# Designing a minibinder against a Bacillaceae thioredoxin

The target is thiol reductase thioredoxin from Bacillaceae.

Target sequence: MQEWTEEIVNENINKEGYRFLYFYTPLCGTCQLAKKMLEVSEKVLPDVNIGVANLNYMPNKASEFKIESVPCLLILKDGKLEEKVYAFHSVENIIGKLGSYESALR

Starting binder sequence: QSEIDKEMEKMEKLLKSLADDDAYRFMILPHEEDGKLKFEINFKSESKKKLKKFIKKALKKSPDLKPISEIEKSEDDGWYVQKFTQPVENQ

Predicted starting complex, target first:
Amino acid sequence: MQEWTEEIVNENINKEGYRFLYFYTPLCGTCQLAKKMLEVSEKVLPDVNIGVANLNYMPNKASEFKIESVPCLLILKDGKLEEKVYAFHSVENIIGKLGSYESALR
Amino acid sequence: QSEIDKEMEKMEKLLKSLADDDAYRFMILPHEEDGKLKFEINFKSESKKKLKKFIKKALKKSPDLKPISEIEKSEDDGWYVQKFTQPVENQ
């Protein structure tokens, strides 16, 4: 997964198709595990690319997307917020969710 | 920035200790208002009762926390959220 600056975030959230953006904060203890789950999920799903962003560097994104807590995965379609994911129960659950969006692209 | 980072780390450790199961979530973000540094805290729990308990414990340890929202039900997952703020020292 690639770390995104606010500029890269802004460039990607308005793009056509499905976009995946993971927000964390450095002091968030559960965010490291969630990040690892997403890294594994991305390797299994060839058409899924997840951007990673530190919310402390772009706190206005929390207001823009109404992010309630971290870790948080945003799923966007054609520049519109489709889902916010706060629960990272297992790699299998994440793969199932992201895979459903990848299939819809086809 | 170093002072706000220290205050946020202290708050993170406190809330992590209070959020001892999956029924509790939170977020701490830096915020600047009128040239003064603050941070905002979202308290989030699966029920109003658990949310109030979480906040009550946090206020006992950090009495300077002030609510800036009512308790609201999340459209994202049906949990309950209330937002607070606390100024960083040297305002």

Nothing here rests on a binding measurement; every structure and every effect is a prediction.

Variant 1. We begin with p.Arg25Glu and p.Phe26Tyr in the binder's first strand, where Arg25 rests against target Tyr86 and Phe26 grazes target Ser69 and Val70. For binding, the pair is predicted to be very harmful, so the starting design remains the current lead. Glu25 only brushes target Ser69, Tyr26 finds no stable partner, and binder Pro30, Asn42 and Val81 lose packing. Giving up the Tyr86 contact may loosen the sheet's fit, though either swap could contribute.

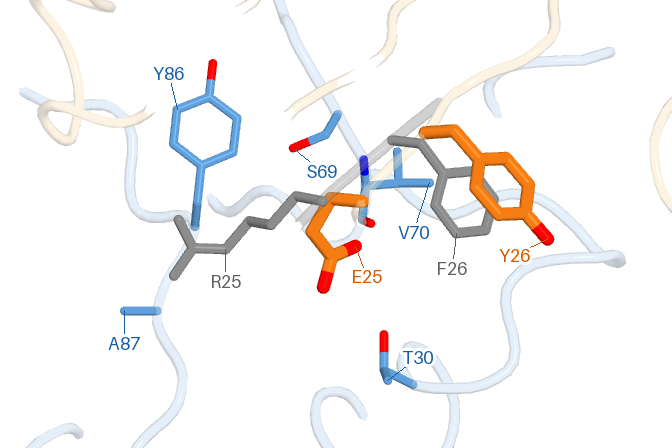
The p.Arg25Glu and p.Phe26Tyr swaps, with old side chains in gray, new ones in orange, and target residues including Ser69, Val70 and Tyr86 in blue. In every panel, a dashed line is a polar contact in that particular model; some don't hold up in repeat predictions, and the text doesn't count them.

Variant 2. Here p.Glu12Gln accompanies p.Arg25Gln. Glu12, in the binder's first helix, lies against target Leu27, while Arg25 meets target Tyr86. Per the model, the combination probably lowers affinity sharply. Gln12 keeps its packing and adds a hydrogen bond to the Leu27 backbone, while Gln25 leaves Tyr86 to bond with target Ser69. The new bonds apparently cannot make up for the lost packing, which extends to binder Pro30 and Val81.

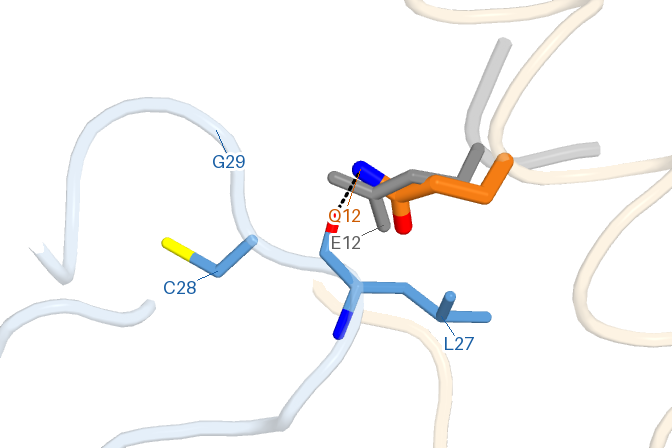
The p.Glu12Gln swap beside target Leu27, Cys28 and Gly29.

Variant 3. Next come p.Arg25Ile, at the Tyr86 contact, and p.Lys44Arg, at a second-strand lysine that forms a salt bridge with target Glu68. With both in place, the binder is predicted to fall far short of the current lead. The model cannot place it reliably, so contacts offer no explanation.

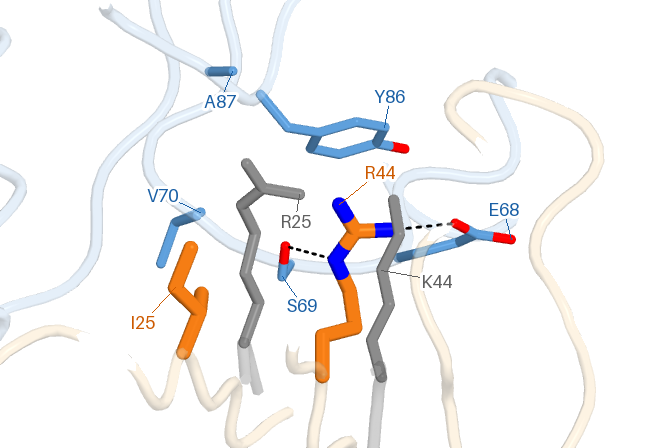
The p.Lys44Arg and p.Arg25Ile swaps with target Glu68, Ser69 and Tyr86.

Variant 4. The swap p.Lys16Glu reverses a charge on the binder's first helix, where Lys16 only skims target Gly29. The predicted effect on binding is beneficial, and this variant becomes the current lead. Glu16 hydrogen-bonds to the backbone of Gly29. A carboxylate can accept a bond from a backbone NH, which lysine's side chain cannot, and that is the likely source of the gain.

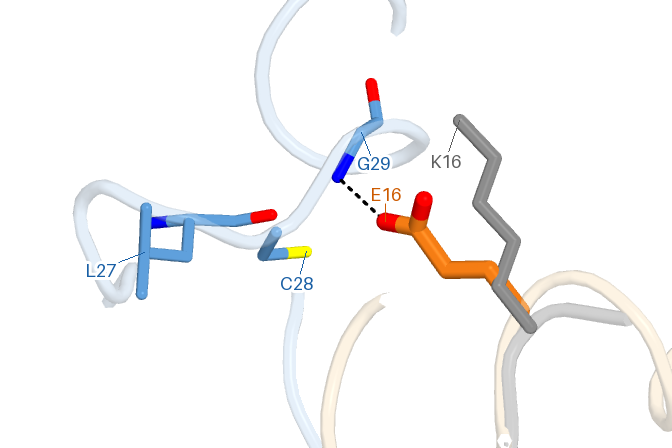
The p.Lys16Glu swap near target Leu27, Cys28 and Gly29.

Variant 5. With Glu16 carried forward, p.Ile28Phe enlarges a first-strand residue that lightly touches target Thr25 and Asn56. According to the model, it probably lowers affinity. Phe28 reaches target Leu27, and binder Phe26 gains a backbone hydrogen bond with target Val70, but binder Glu9 leaves Leu27 and Glu16 loses its bond to Gly29. The ring seems to make room for itself at the helix's expense.

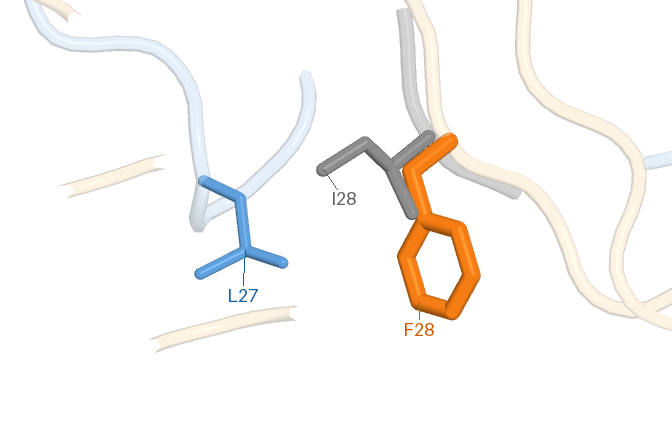
The p.Ile28Phe swap next to target Leu27.

Variant 6. This one combines p.Glu12Val, at the Leu27 contact, with p.Asp76Glu. Asp76 sits in a binder loop, forming a salt bridge with target Lys84 and a hydrogen bond with target Tyr86. So changed, the binder is expected to underperform the current lead badly. No dependable pose emerges, and this pair alone cannot tell us which swap is responsible.

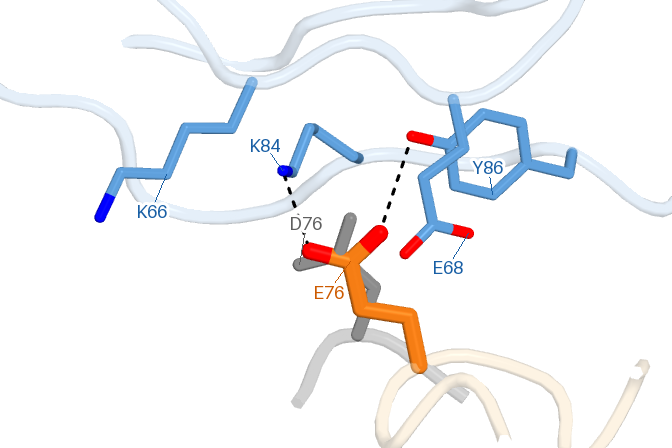
The p.Asp76Glu swap among target Lys66, Glu68, Lys84 and Tyr86.

Variant 7. In the binder's first strand, p.Leu29Arg replaces a leucine nestled against target Leu55. For binding, the swap is computed to be harmful. Arg29 hydrogen-bonds to target Ser63 instead. Although the helix gains contacts, binder Arg25, Met27 and Val81 lose their packing with target Tyr86, Val70 and Glu68, respectively. Trading a hydrophobic contact for a polar one plausibly shifts the sheet.

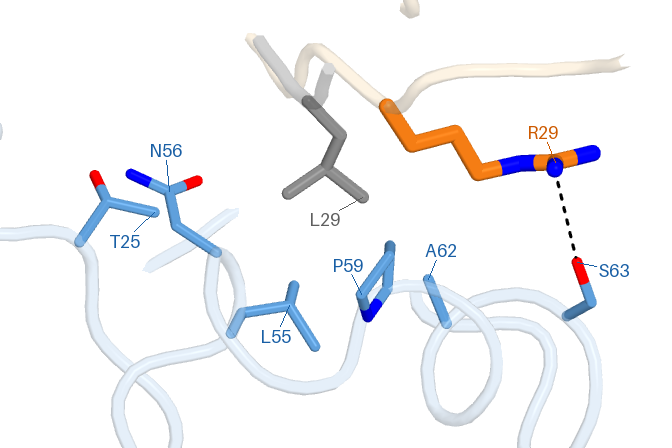
The p.Leu29Arg swap with target Leu55, Pro59 and Ser63.

Variant 8. The swaps p.Leu29Thr and p.Lys44Leu alter the binder's partners for target Leu55 and Glu68. The model suggests that together they lower affinity greatly. Thr29 merely grazes target Asn56, and Leu44 still lies against Glu68 but has no charge to pair with it. A hydrophobic contact and a salt bridge vanish at once, and either loss could matter.

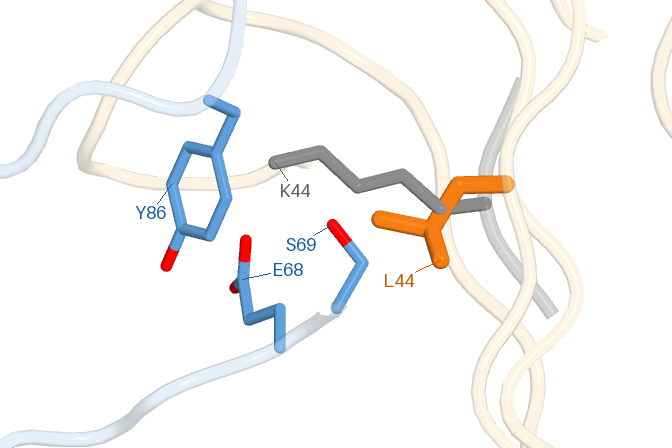
The p.Lys44Leu swap beside target Glu68, Ser69 and Tyr86.

Variant 9. Now p.Asp76Glu comes alone, adding one methylene to the loop residue that bonds with target Lys84 and Tyr86. With it in place, the binder is predicted to trail the current lead by a wide margin. Glu76 touches both residues but makes neither the salt bridge nor the hydrogen bond. Since the charge is unchanged, the site appears to depend on exactly where the carboxylate sits.

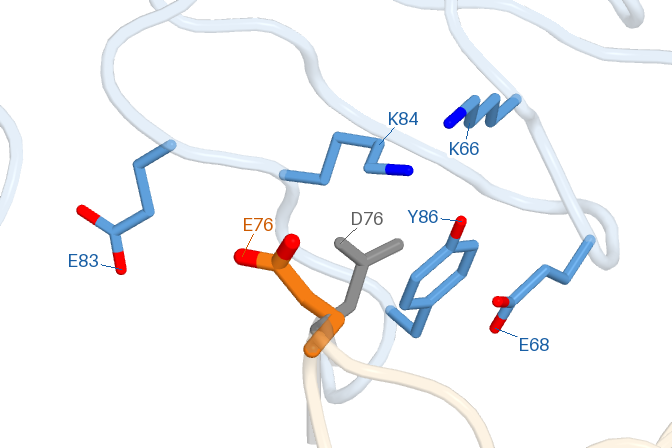
The p.Asp76Glu swap with target Glu68, Glu83, Lys84 and Tyr86.

Variant 10. On its own, p.Arg25Glu puts a shorter, acidic side chain where arginine leans on target Tyr86. The modelled effect on binding is severely harmful. There is no trustworthy pose to inspect, but arginine's long, flat-ended side chain generally suits an aromatic neighbour. Losing that fit would also be consistent with the glutamine and isoleucine variants.

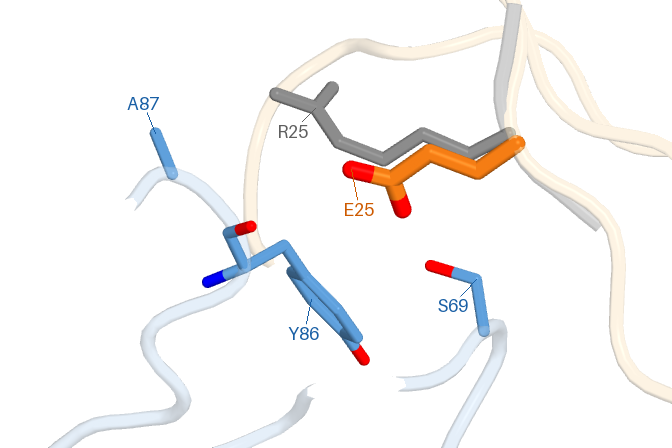
The p.Arg25Glu variant laid onto the earlier design's pose, near target Ser69, Tyr86 and Ala87.

Variant 11. With p.Leu29Glu, an acid replaces the leucine facing target Leu55. Per the model, this probably cuts affinity steeply. Like arginine before it, Glu29 bonds to target Ser63 rather than covering Leu55, and binder Arg25 and Met27 again lose target Tyr86 and Val70. Both charges fare poorly, which suggests that the position needs its hydrophobic character.

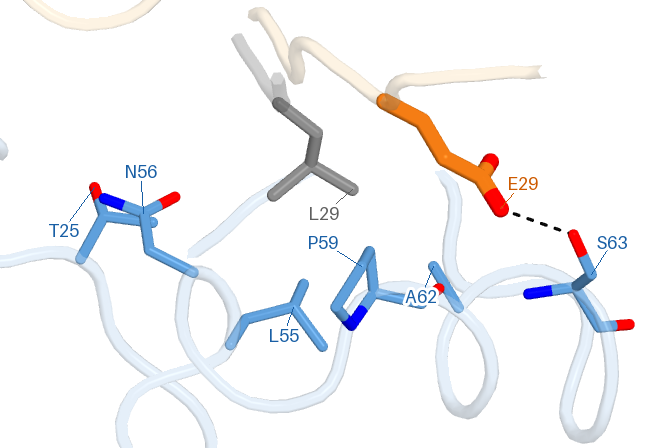
The p.Leu29Glu swap with target Leu55, Pro59 and Ser63.

Variant 12. Back on the helix, p.Glu12Lys reverses the charge lying against target Leu27. Carrying it, the binder is predicted to do far worse than the current lead. Lys12 retains that packing and bonds to the Leu27 backbone, but binder Glu16 loses its bond to target Gly29, and Arg25 leaves target Tyr86. One possibility is that the lysine, a helical turn from Glu16, draws that carboxylate away from the target.

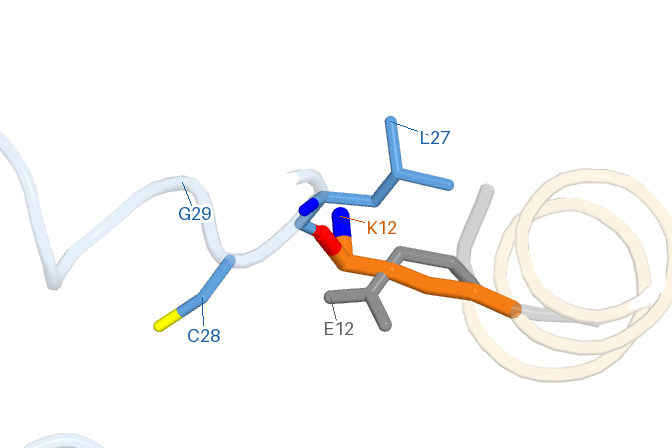
The p.Glu12Lys swap beside target Leu27, Cys28 and Gly29.

Variant 13. Here p.Leu29Arg returns at the Leu55 contact, joined by p.Glu75Asn at a binder loop residue that just reaches target Glu68. For binding, the pair is predicted to be harmful. Arg29 again turns to target Ser63, and Asn75 makes no lasting contact. The result resembles p.Leu29Arg alone, so the loop swap offers no evident rescue.

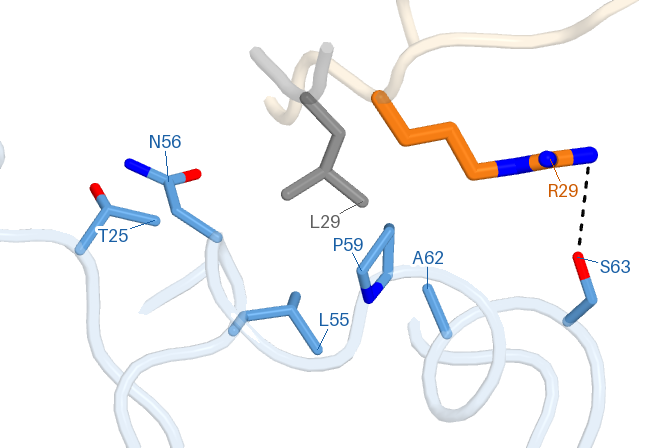
The p.Leu29Arg swap among target Leu55, Asn56, Ala62 and Ser63.

Variant 14. The swap p.Asp76Ile removes the carboxylate that engages target Lys84 and Tyr86. By the model's estimate, affinity probably drops a long way. Ile76 sits against both residues, but its side chain can bond with neither, and binder Arg25 loses Tyr86. Removing a negative charge near target Glu68 might have helped, yet as with glutamate, packing alone seems insufficient.

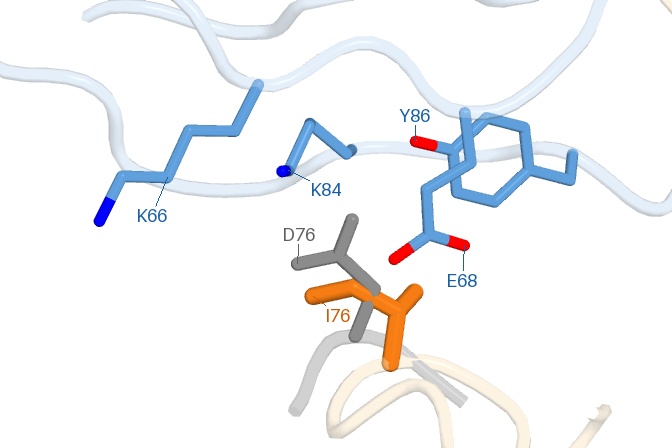
The p.Asp76Ile swap with target Glu68, Lys84 and Tyr86.

Variant 15. Two helix positions change in p.Glu12Ser and p.Glu16Val; the first contacts target Leu27 and the second bonds to target Gly29. With these in place, the binder is expected to lag far behind the current lead. Ser12 holds Leu27 and bonds to its backbone, whereas Val16 only skims Leu27 and Gly29. The missing Gly29 bond is a reasonable suspect, though the swaps are not separated.

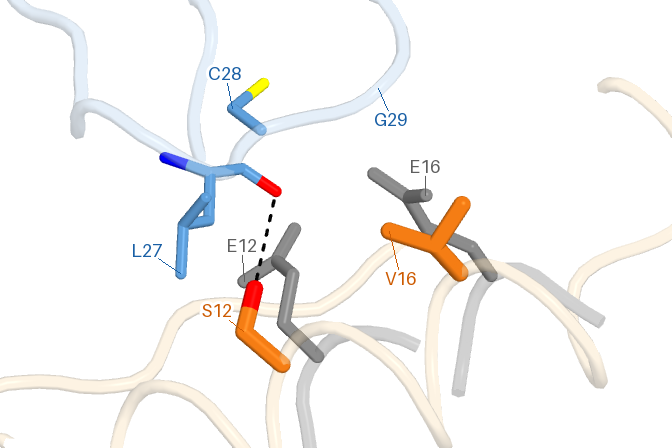
The p.Glu12Ser and p.Glu16Val swaps near target Leu27, Cys28 and Gly29.

Variant 16. This variant pairs p.Leu29Met, opposite target Leu55, with p.Asp76Arg, opposite target Lys84 and Tyr86. The computed effect on binding is very harmful. The pose is too uncertain to read contacts from. Arginine could be repelled by Lys84, and methionine's own effect remains unknown.

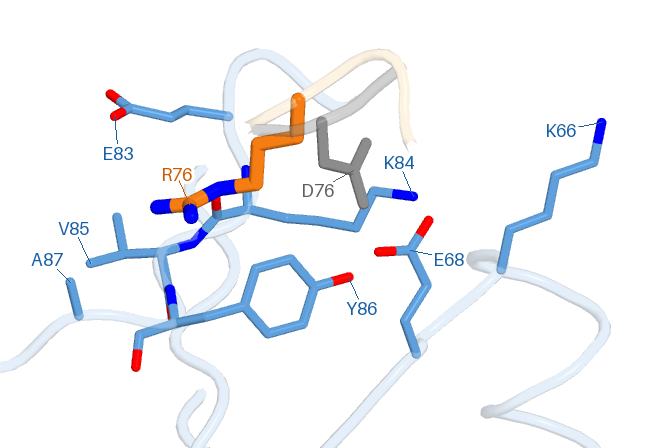
The p.Asp76Arg swap, with the variant laid onto the earlier design's pose, near target Glu68, Lys84 and Tyr86.

Variant 17. Now p.Glu12Gln neutralizes the residue against target Leu27, while p.Lys83Arg changes a fourth-strand binder residue with no stable target contact. Per the model, the pair probably boosts affinity, and both swaps join Glu16 in the current lead. Gln12 still rests on Leu27 and Arg83 finds no steady partner, so the contacts do not explain the gain, and neither swap can claim it. Glutamine's acceptability here does point toward p.Arg25Gln as the trouble in variant 2.

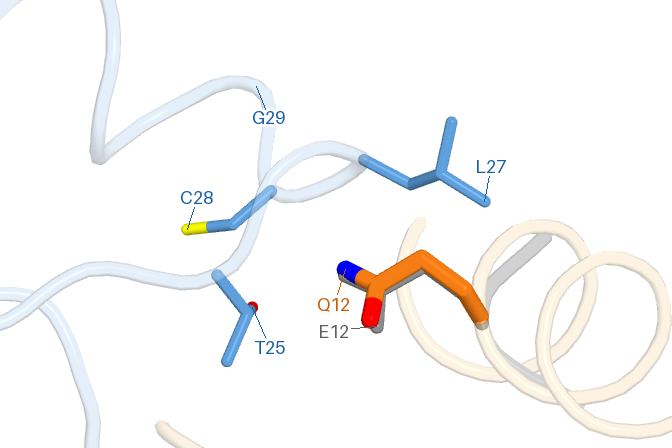
The p.Glu12Gln swap with target Thr25, Leu27, Cys28 and Gly29.

Variant 18. The reversion p.Gln12Glu, at the Leu27 contact, comes with p.Met27His in the binder's first strand, where Met27 lies along target Ile67, Glu68, Ser69 and Val70. With both in place, the binder is predicted to underperform the current lead heavily. Glu12 keeps its packing, while His27 touches the same stretch as methionine and bonds to the Ser69 backbone. A rigid, polar ring may be costlier to bury than methionine, but the reversion could share the blame.

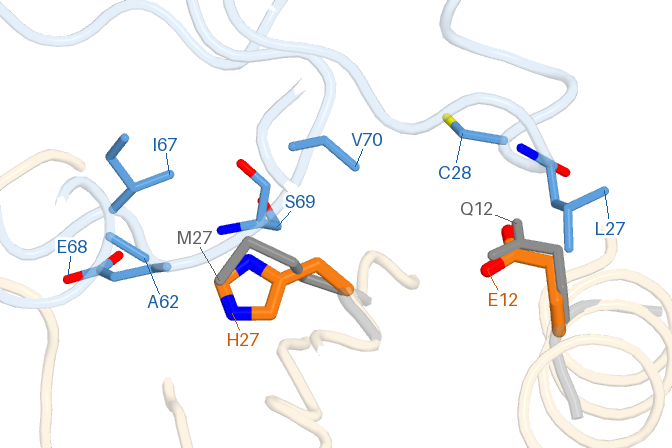
The p.Met27His and p.Gln12Glu swaps with target Leu27 and the stretch from Ile67 to Val70.

The best design overall is variant 17, which carries p.Glu12Gln, p.Lys16Glu and p.Lys83Arg. It is predicted to bind better than the starting design, and its interface is modelled with confidence.

Final binder sequence: QSEIDKEMEKMQKLLESLADDDAYRFMILPHEEDGKLKFEINFKSESKKKLKKFIKKALKKSPDLKPISEIEKSEDDGWYVQRFTQPVENQ

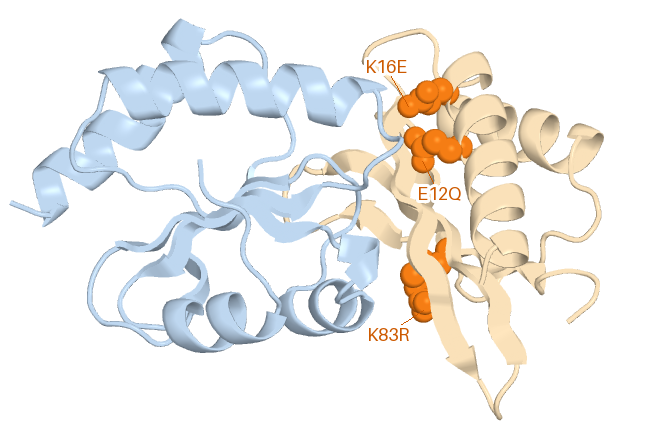
The whole final complex, with the target in pale blue, the binder in pale orange, and the side chains that differ from the start as orange spheres.

On the binder's first helix, the predictions favor glutamate at position 16, able to accept a hydrogen bond from the backbone of target Gly29. Binder Glu9 and Gln12 cover target Leu27. Glutamine at 12 is favored in company with Arg83, while lysine at 12 is one to avoid.

Across the binder's sheet, they favor Arg25 against target Tyr86 and a hydrophobic leucine at 29, which meets target Leu55 and Pro59 in the final model; neither charge suits that position. Binder Met27, along target Ile67 to Val70, and Lys44, paired with target Glu68, look worth keeping, though each is changed only alongside another swap. Binder Asn42, Ser74 and Val81 also surround Glu68, and Pro30 meets target Asn56, but these positions go untested.

In the binder's loop, the predictions favor aspartate specifically at 76, where it bonds with both target Lys84 and Tyr86; neither a longer acid nor isoleucine substitutes for it. More generally, they argue against buying a new hydrogen bond or a bulkier contact at the cost of interactions that already seat the helix and sheet.